Scientist: A tryptophan sits among methionines and phenylalanines at the site on our target, a cyclic nucleotide-binding domain-containing protein from Chloroflexota.

The target sequence: MIDSIFPLRESELFSGLSSGDLSSIANMCVDSRVGEGAMLFAQGHNAAWLYIVTDGLIALQTSMRAPHAGQPRSTTVALCGRGEIVGWSAMMEPFRYVLSASAWHDCRLIAIDASLLRRSLDSNPLIGFVVMQSLFQVMSRRAHQVTEALVKERQATAARMRTNTDW

The starting minibinder: MFFLFFFSSSSSSSKNLIWAKYVVKSFKQFLKALKKAVKKMEDHVENSGDDDDDDLDFIKKAKKIIAEFEAQMPELQELVEEAEEN

Predicted structure:
């Protein structure tokens, strides 16, 4: 249980809730720390916790296939900092992490018990909607960011083809 | 070491593609969850027997979000498919 609702109020996920509702969510939360280089959670494992980064950077990673070498390699696909959500798979079936998460720097986080949160939202559909709307905004922003990156790559490819091709 | 924020990389397009695929998968999962939440809200309104303006406004806003999801999904999927072919 955390002592203050301020980190929840400042997060992307819960900004639309009343102080009373935030206090209820705070009862499902614990402060957590992960040292630089340590794993927060592993790809494919049961997603028991949703996290909000309060300080530091979390690297989201996927394993590369190298089982014959005895050591899998990791590819970092995103970094998440203060105020950002990590482990959102805990809120959606099948409730398993789709990426690994490791601390890029020493990190402080709020860990939210995902089963308690899901049951609380199911019990109160209006509050559940507000939280899901906030999660939609997070997901939409991340989708826009990667869409923009892919569009830029397509435009760069098209420009090279026009430049290198004579008629 | 990684290629996304502090160091540029000639292979940054493959990391964007990996990330985009996971975003698409998560989008689809979230859309299913959001539709379930809307159905529960609609059932709640019917069972209460009242046309509360606040409840109807929540339902209207939720359906708008679903429409925004469904509008975004095909474009992102198309971009992912193009990136996979290149």
């Amino acid at each position: 249980m955390i002592d203050s609702i301020f980190p929840l109020r400042e997060s992307e996920l819960f900004s639309g809730l009343s102080s009373g509702d935030l206090s209820s969510i705070a009862n499902m939360c614990v402060d957590s720390r992960v040292g630089e280089g340590a794993m927060l959670f592993a790809q494919g494992h049961n997603a028991a916790w949703l996290y909000i980064v309060t300080d530091g950077l979390i690297a989201l990673q996927t394993s590369m296939r190298a089982p014959h070498a005895g050591q899998p390699r990791s590819t970092t696909v995103a970094l998440c900092g203060r105020g950002e959500i990590v482990g959102w798979s805990a809120m959606m079936e099948p409730f398993r992490y789709v990426l690994s998460a490791s601390a890029w720097h020493d990190c402080r986080l709020i860990a939210i018990d995902a089963s308690l949160l899901r049951r609380s939202l199911d019990s109160n559909p209006l509050i559940g909607f507000v939280v899901m709307q906030s999660l939609f905004q997070v997901m939409s922003r991340r989708a826009h960011q990667v869409t923009e990156a892919l569009v830029k790559e397509r435009q760069a490819t098209a420009a090279r083809m026009r430049t290198n091709t004579d008629w | 070491m990684f290629f996304l924020f502090f160091f540029s990389s000639s292979s940054s397009s493959s990391k964007n593609l990996i990330w985009a695929k996971y975003v698409v998968k998560s989008f689809k999962q979230f859309l299913k969850a959001l539709k379930k939440a809307v159905k529960k809200m609609e059932d709640h309104v019917e069972n209460s027997g009242d046309d509360d303006d606040d409840d109807l406004d929540f339902i209207k806003k939720a359906k708008k979000i679903i429409a925004e999801f469904e509008a975004q999904m095909p474009e992102l999927q198309e971009l992912v498919e193009e990136a996979e072919e290149n």

Colleague: Every structure and binding effect here is computed, and none is measured. The binder meets the target mainly through its second and third helices, and each round is compared with the parent, the best design so far.

Scientist: How do the binder mutations Leu34 to Phe and Ala62 to Leu affect the bound state?

Colleague: Its predicted stability is about the same, so the parent stays. In the second helix, Phe34 rests on the target's Met132, which leucine only grazed. In the third, Leu62 meets the target's Phe129, as alanine did. The added bulk brings no net benefit.

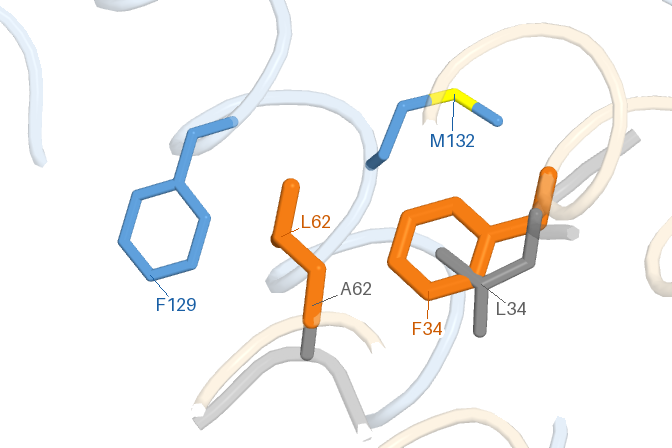
Leu34 to Phe and Ala62 to Leu near Phe129 and Met132, with old side chains gray, new ones orange and target residues blue. Each close-up shows one of several predicted models, with close polar atoms joined by dashes; a bond that most other predictions lack is treated as absent in the text.

Scientist: Is Ala62 to Lys a gain or a loss?

Colleague: Seemingly a loss, and the model finds no reliable pose. Alanine lies against the target's Phe129, and since leucine was tolerated in the previous pair, charge is a likelier problem than size.

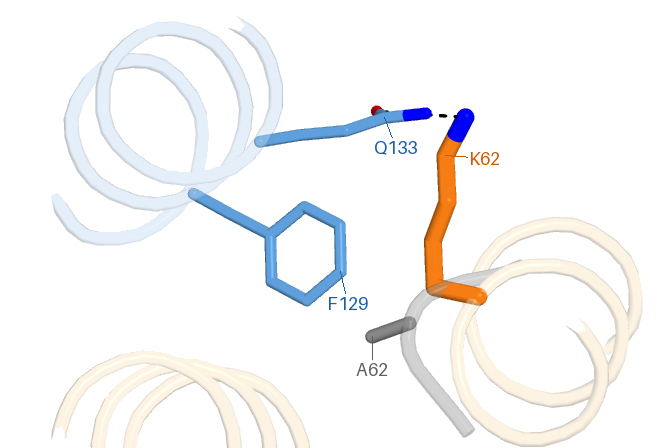
Ala62 to Lys near the target's Phe129 and Gln133.

Scientist: How do Phe5 to Leu and Val23 to Thr affect the favourability of binding?

Colleague: It is essentially unaffected in the prediction, so neither is kept. First-helix position 5 has no lasting target contact either way, and second-helix Thr23, shaped much like valine, still touches the target's Ala143.

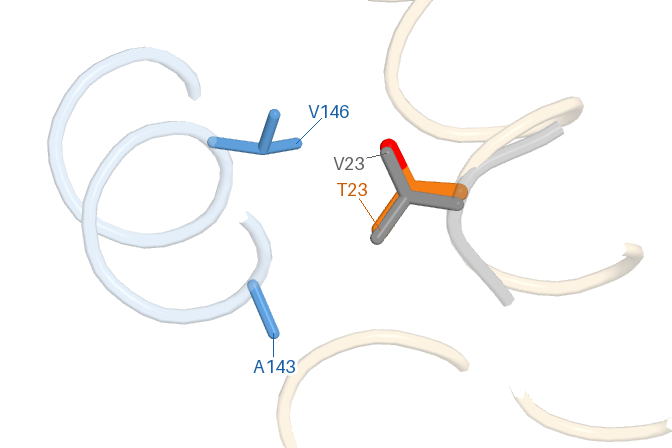
Val23 to Thr near the target's Ala143 and Val146.

Scientist: Does Phe27 to Glu tighten or loosen the modelled complex?

Colleague: It tightens it, giving a new parent. From the second helix, phenylalanine covered the target's Met139, Ser140 and Ala143, while glutamate keeps only Met139. The binder's Leu34, Glu68 and Phe69 gain contacts, but they also did in the previous, neutral round, so the contacts leave this unexplained.

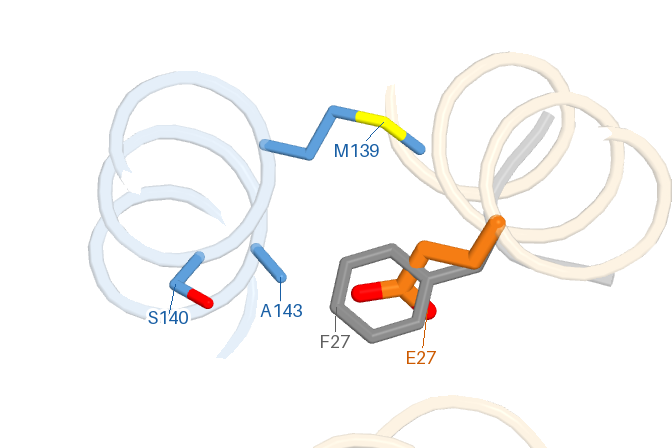
Phe27 to Glu near the target's Met139, Ser140 and Ala143.

Scientist: What do Leu34 to Tyr and Glu68 to Phe do to the bound state?

Colleague: It is predicted to be strongly destabilised. Tyr34 reaches beyond the target's Met132 to Phe129 and Gln133, but third-helix Phe68 loses glutamate's contact with the target's Phe136. The binder's Gln72 also loses its hydrogen bond to the target's Ser140. Either mutation could be responsible.

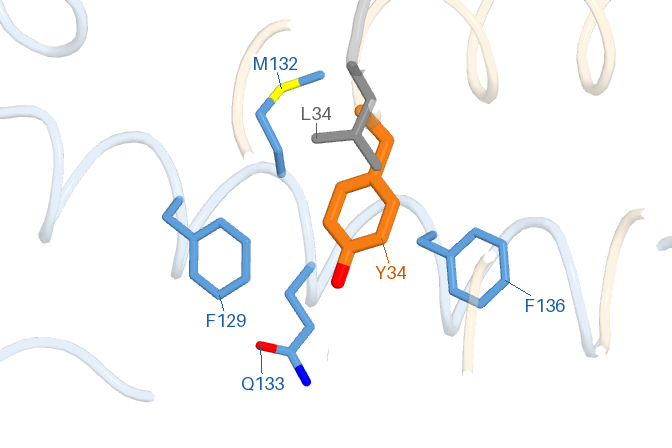
Leu34 to Tyr near the target's Phe129, Met132, Gln133 and Phe136.

Scientist: Would you call Asn16 to Ser a gain or a loss?

Colleague: A predicted loss. Early in the second helix, asparagine both hydrogen-bonds to the target's Glu153 and lies against it. The shorter serine keeps only the bond, suggesting that the close fit matters too.

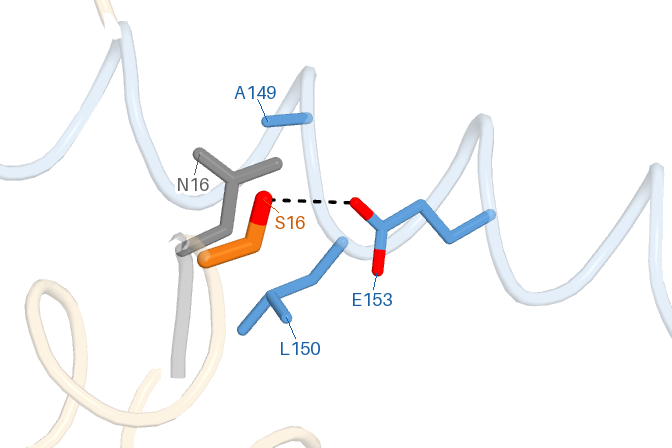
Asn16 to Ser near the target's Ala149, Leu150 and Glu153.

Scientist: Does binding become more or less favourable with Lys36 to Glu?

Colleague: Neither, by the prediction, and the parent stands. This second-helix lysine forms a salt bridge with the target's loop residue Glu93, whereas glutamate makes no stable contact. The bridge apparently contributes little, as is common near solvent.

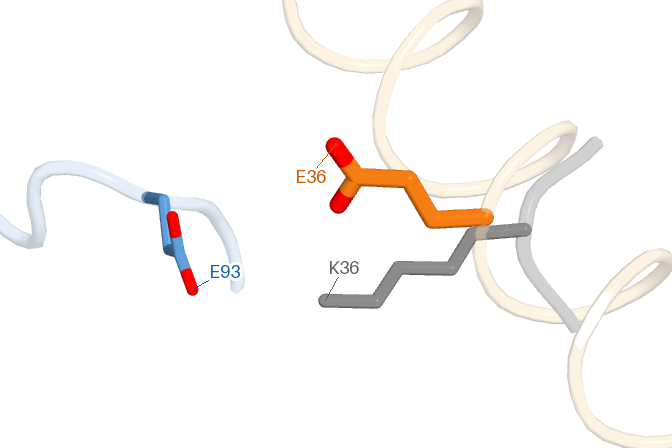
Lys36 to Glu near the target's Glu93.

Scientist: Is the modelled complex tighter or looser with Asn16 to Ala?

Colleague: Much looser. Alanine cannot hydrogen-bond to the target's Glu153 and only brushes it, Val146 and Leu150. Serine gave up the fit, and alanine gives up the bond as well, which may explain the larger penalty.

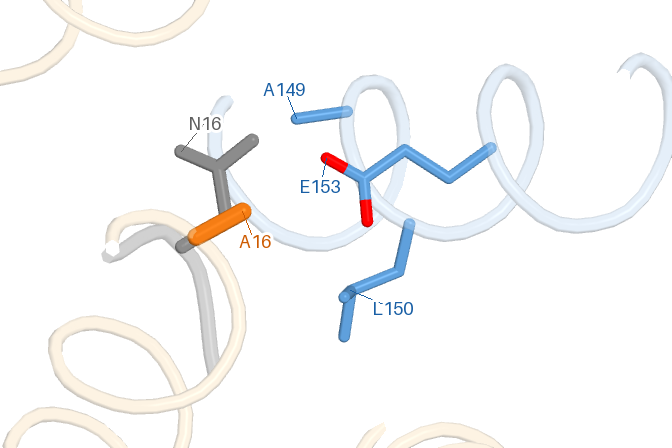
Asn16 to Ala near the target's Ala149, Leu150 and Glu153.

Scientist: How does the bound state respond to Phe2 to Leu with Leu79 to Asp?

Colleague: The prediction is severe destabilisation, with no dependable pose. First-helix Phe2 had no persistent contact, whereas third-helix Leu79 lay on the target's Thr147, Leu150 and Val151. A charge on that largely nonpolar patch is the likelier cause, though the pair is not separated.

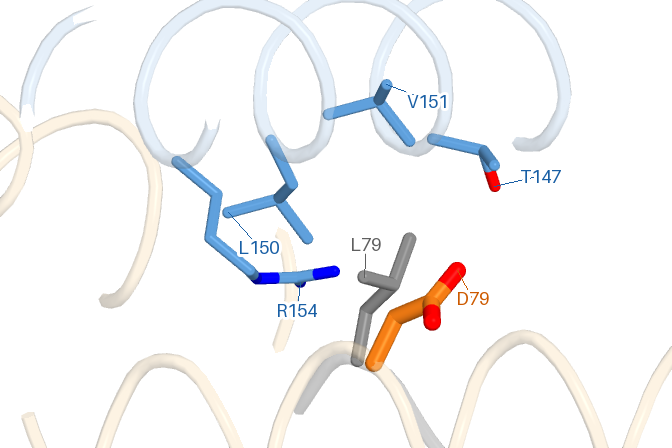
Leu79 to Asp near the target's Thr147, Leu150, Val151 and Arg154.

Scientist: Is Ser26 to Gly a gain or a loss for binding?

Colleague: A predicted gain, and it becomes the parent. Serine, midway along the second helix, touched the target's Trp88, while glycine just skims Met139. Glycine usually costs helix stability, so perhaps the extra room beside the tryptophan outweighs that.

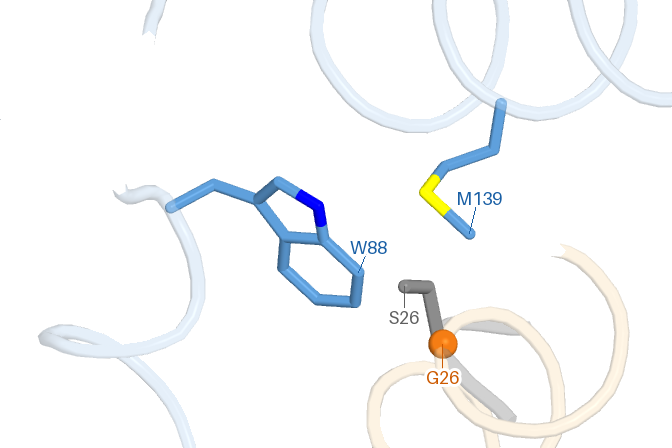
Ser26 to Gly near the target's Trp88 and Met139.

Scientist: What happens to the favourability of binding with Lys15 to Glu?

Colleague: It goes down in the model. At the start of the second helix, lysine lightly touches the target's strand residues Thr76 and Val77, and glutamate brushes those and Thr75. Such faint contacts explain little, though the reversed charge may matter.

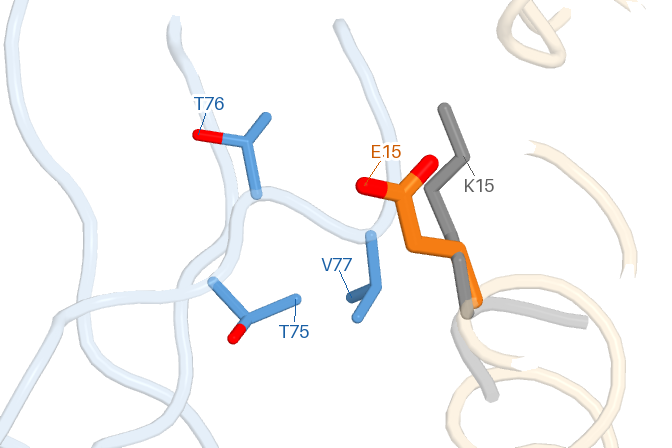
Lys15 to Glu near the target's Thr75, Thr76 and Val77.

Scientist: Does Val23 to Ile tighten or loosen the complex?

Colleague: Neither; the modelled complex is about as tight, and valine stays. Isoleucine extends from the target's Ala143 to Arg142 and Val146, so more contact need not bring an improvement.

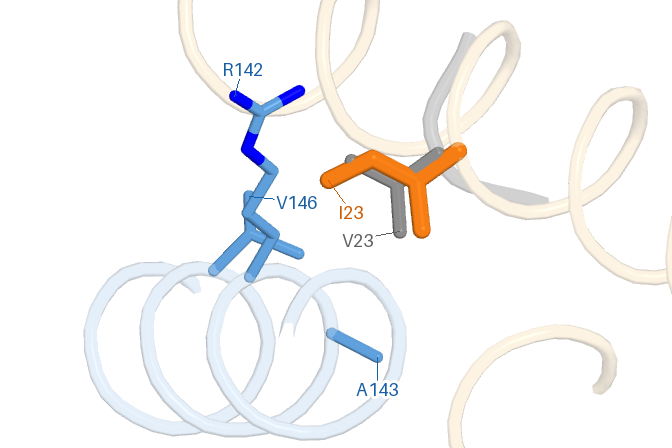
Val23 to Ile near the target's Arg142, Ala143 and Val146.

Scientist: How would you characterise the bound state with Ser13 to Glu and Ile65 to Thr?

Colleague: It is predicted to be stabilised, and both pass into the parent. Loop residue 13 loses its faint touch on the target's Glu153. Third-helix Thr65 keeps the target's Gln133 but gives up isoleucine's contacts with Phe129 and Phe136.

The pose also shifts. The binder's Ser14 now hydrogen-bonds to Glu153, and its Asn16 and Ile18 meet the target's Leu150 and Thr62, while its Tyr22 loses hydrogen bonds to the target's Gln43 and Thr62. This reseating may be the benefit, but neither mutation can be credited alone.

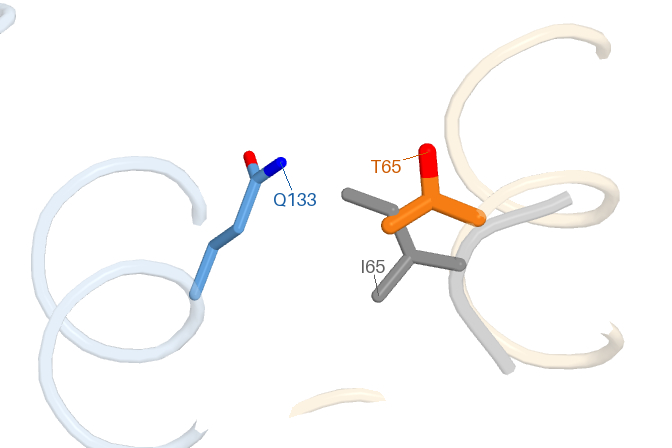
Ile65 to Thr near the target's Gln133, with the old binder laid onto the new pose.

Scientist: On this parent, is Lys15 to Glu a gain or a loss?

Colleague: A large predicted loss. Lysine now rests on the target's Thr75, which glutamate hardly reaches. The binder's Tyr22 also leaves the target's Trp88 for Gln43 and Thr62, so lysine may help hold the shifted pose.

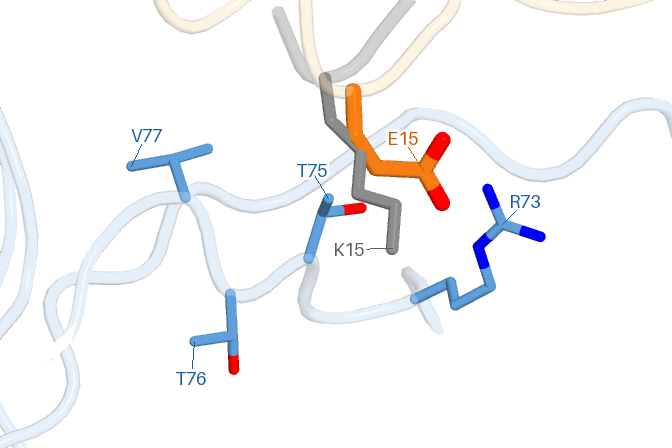
Lys15 to Glu near the target's Arg73, Thr75, Thr76 and Val77.

Scientist: How is the favourability of binding affected by Leu34 to Thr?

Colleague: It is expected to fall. Leucine now spans the target's Phe129, Met132 and Gln133, while threonine reaches only Met132, and the binder's Tyr22 again leaves the target's Trp88. Threonine is probably too short and polar for this patch.

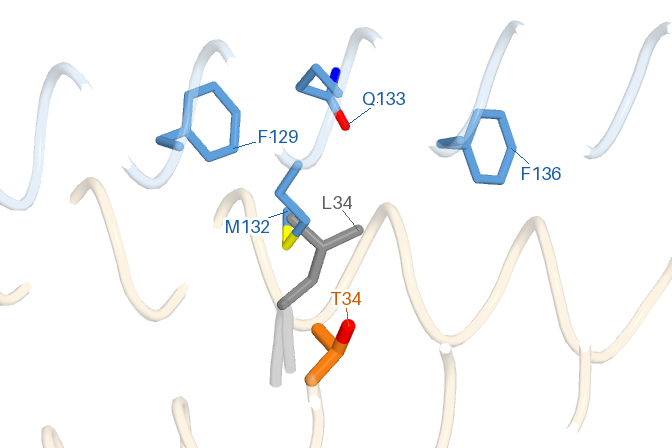
Leu34 to Thr near the target's Phe129, Met132, Gln133 and Phe136.

Scientist: Do Lys40 to Gln and Phe58 to Tyr tighten or loosen the modelled complex?

Colleague: They loosen it greatly. Second-helix position 40 loses a marginal contact with the target's Asp122. Third-helix Tyr58 keeps the target's Leu126 and Phe129 and adds Val130. A hydroxyl among those nonpolar groups could be costly, but its effect is not isolated.

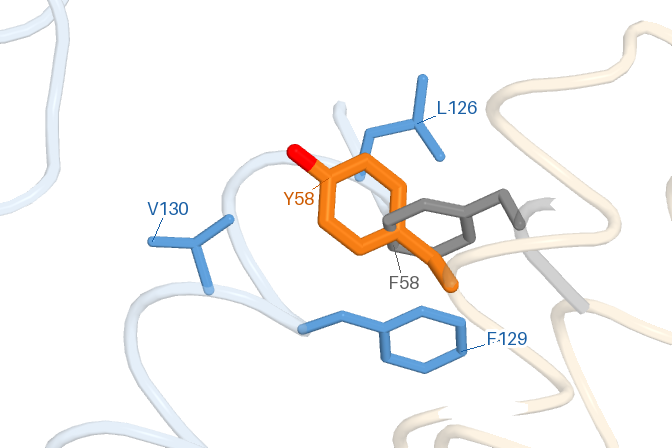
Phe58 to Tyr near the target's Leu126, Phe129 and Val130.

Scientist: What is the impact of Phe30 to Leu on the bound state?

Colleague: Its computed stability is roughly unaltered, so phenylalanine stays. From the second helix, leucine retains the target's Met92, Leu135, Phe136 and Met139, losing Trp88 and Met132. This pocket seems to need hydrophobic bulk more than a ring.

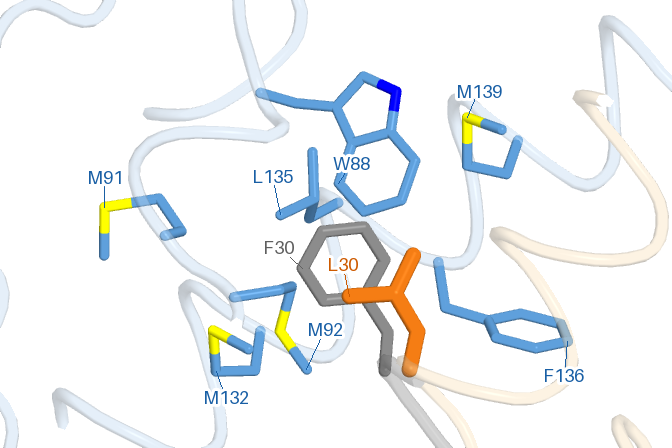
Phe30 to Leu near the target's Trp88, Met92, Met132, Leu135, Phe136 and Met139.

Scientist: Which design comes out best overall?

Colleague: The one carrying Ser13 to Glu, Ser26 to Gly, Phe27 to Glu and Ile65 to Thr. It is predicted to bind far better than the start, with a confidently modelled interface.

Its sequence: MFFLFFFSSSSSESKNLIWAKYVVKGEKQFLKALKKAVKKMEDHVENSGDDDDDDLDFIKKAKKTIAEFEAQMPELQELVEEAEEN

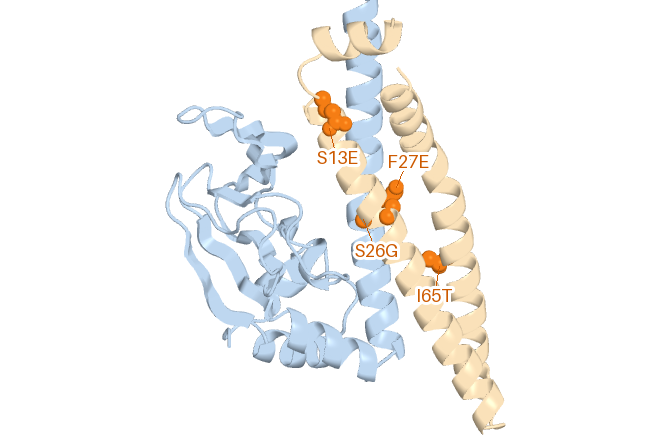
The final complex, with the target pale blue, the binder pale orange and side chains that differ from the start as orange spheres.

Scientist: So what does this target want from a binder?

Colleague: The predictions favour hydrophobic side chains at binder positions 30, 34, 58 and 79, facing the target's helices from Leu126 to Val151. The binder's Trp19 and Tyr22, never mutated, supply rings against the target's strands and loops and, for Tyr22, against Trp88.

They also favour binder Asn16 to fit and hydrogen-bond to the target's Glu153, Lys15 beside the target's Thr75, glycine at binder position 26, glutamate at 27, and Glu13 together with Thr65. Binder positions 23 and 36 look tolerant.

They disfavour shortening the binder's Asn16 or Leu34, making position 15 acidic, and putting lysine at 62. Less certainly, because these came in pairs, they count against aspartate at 79 and tyrosine at 34 or 58.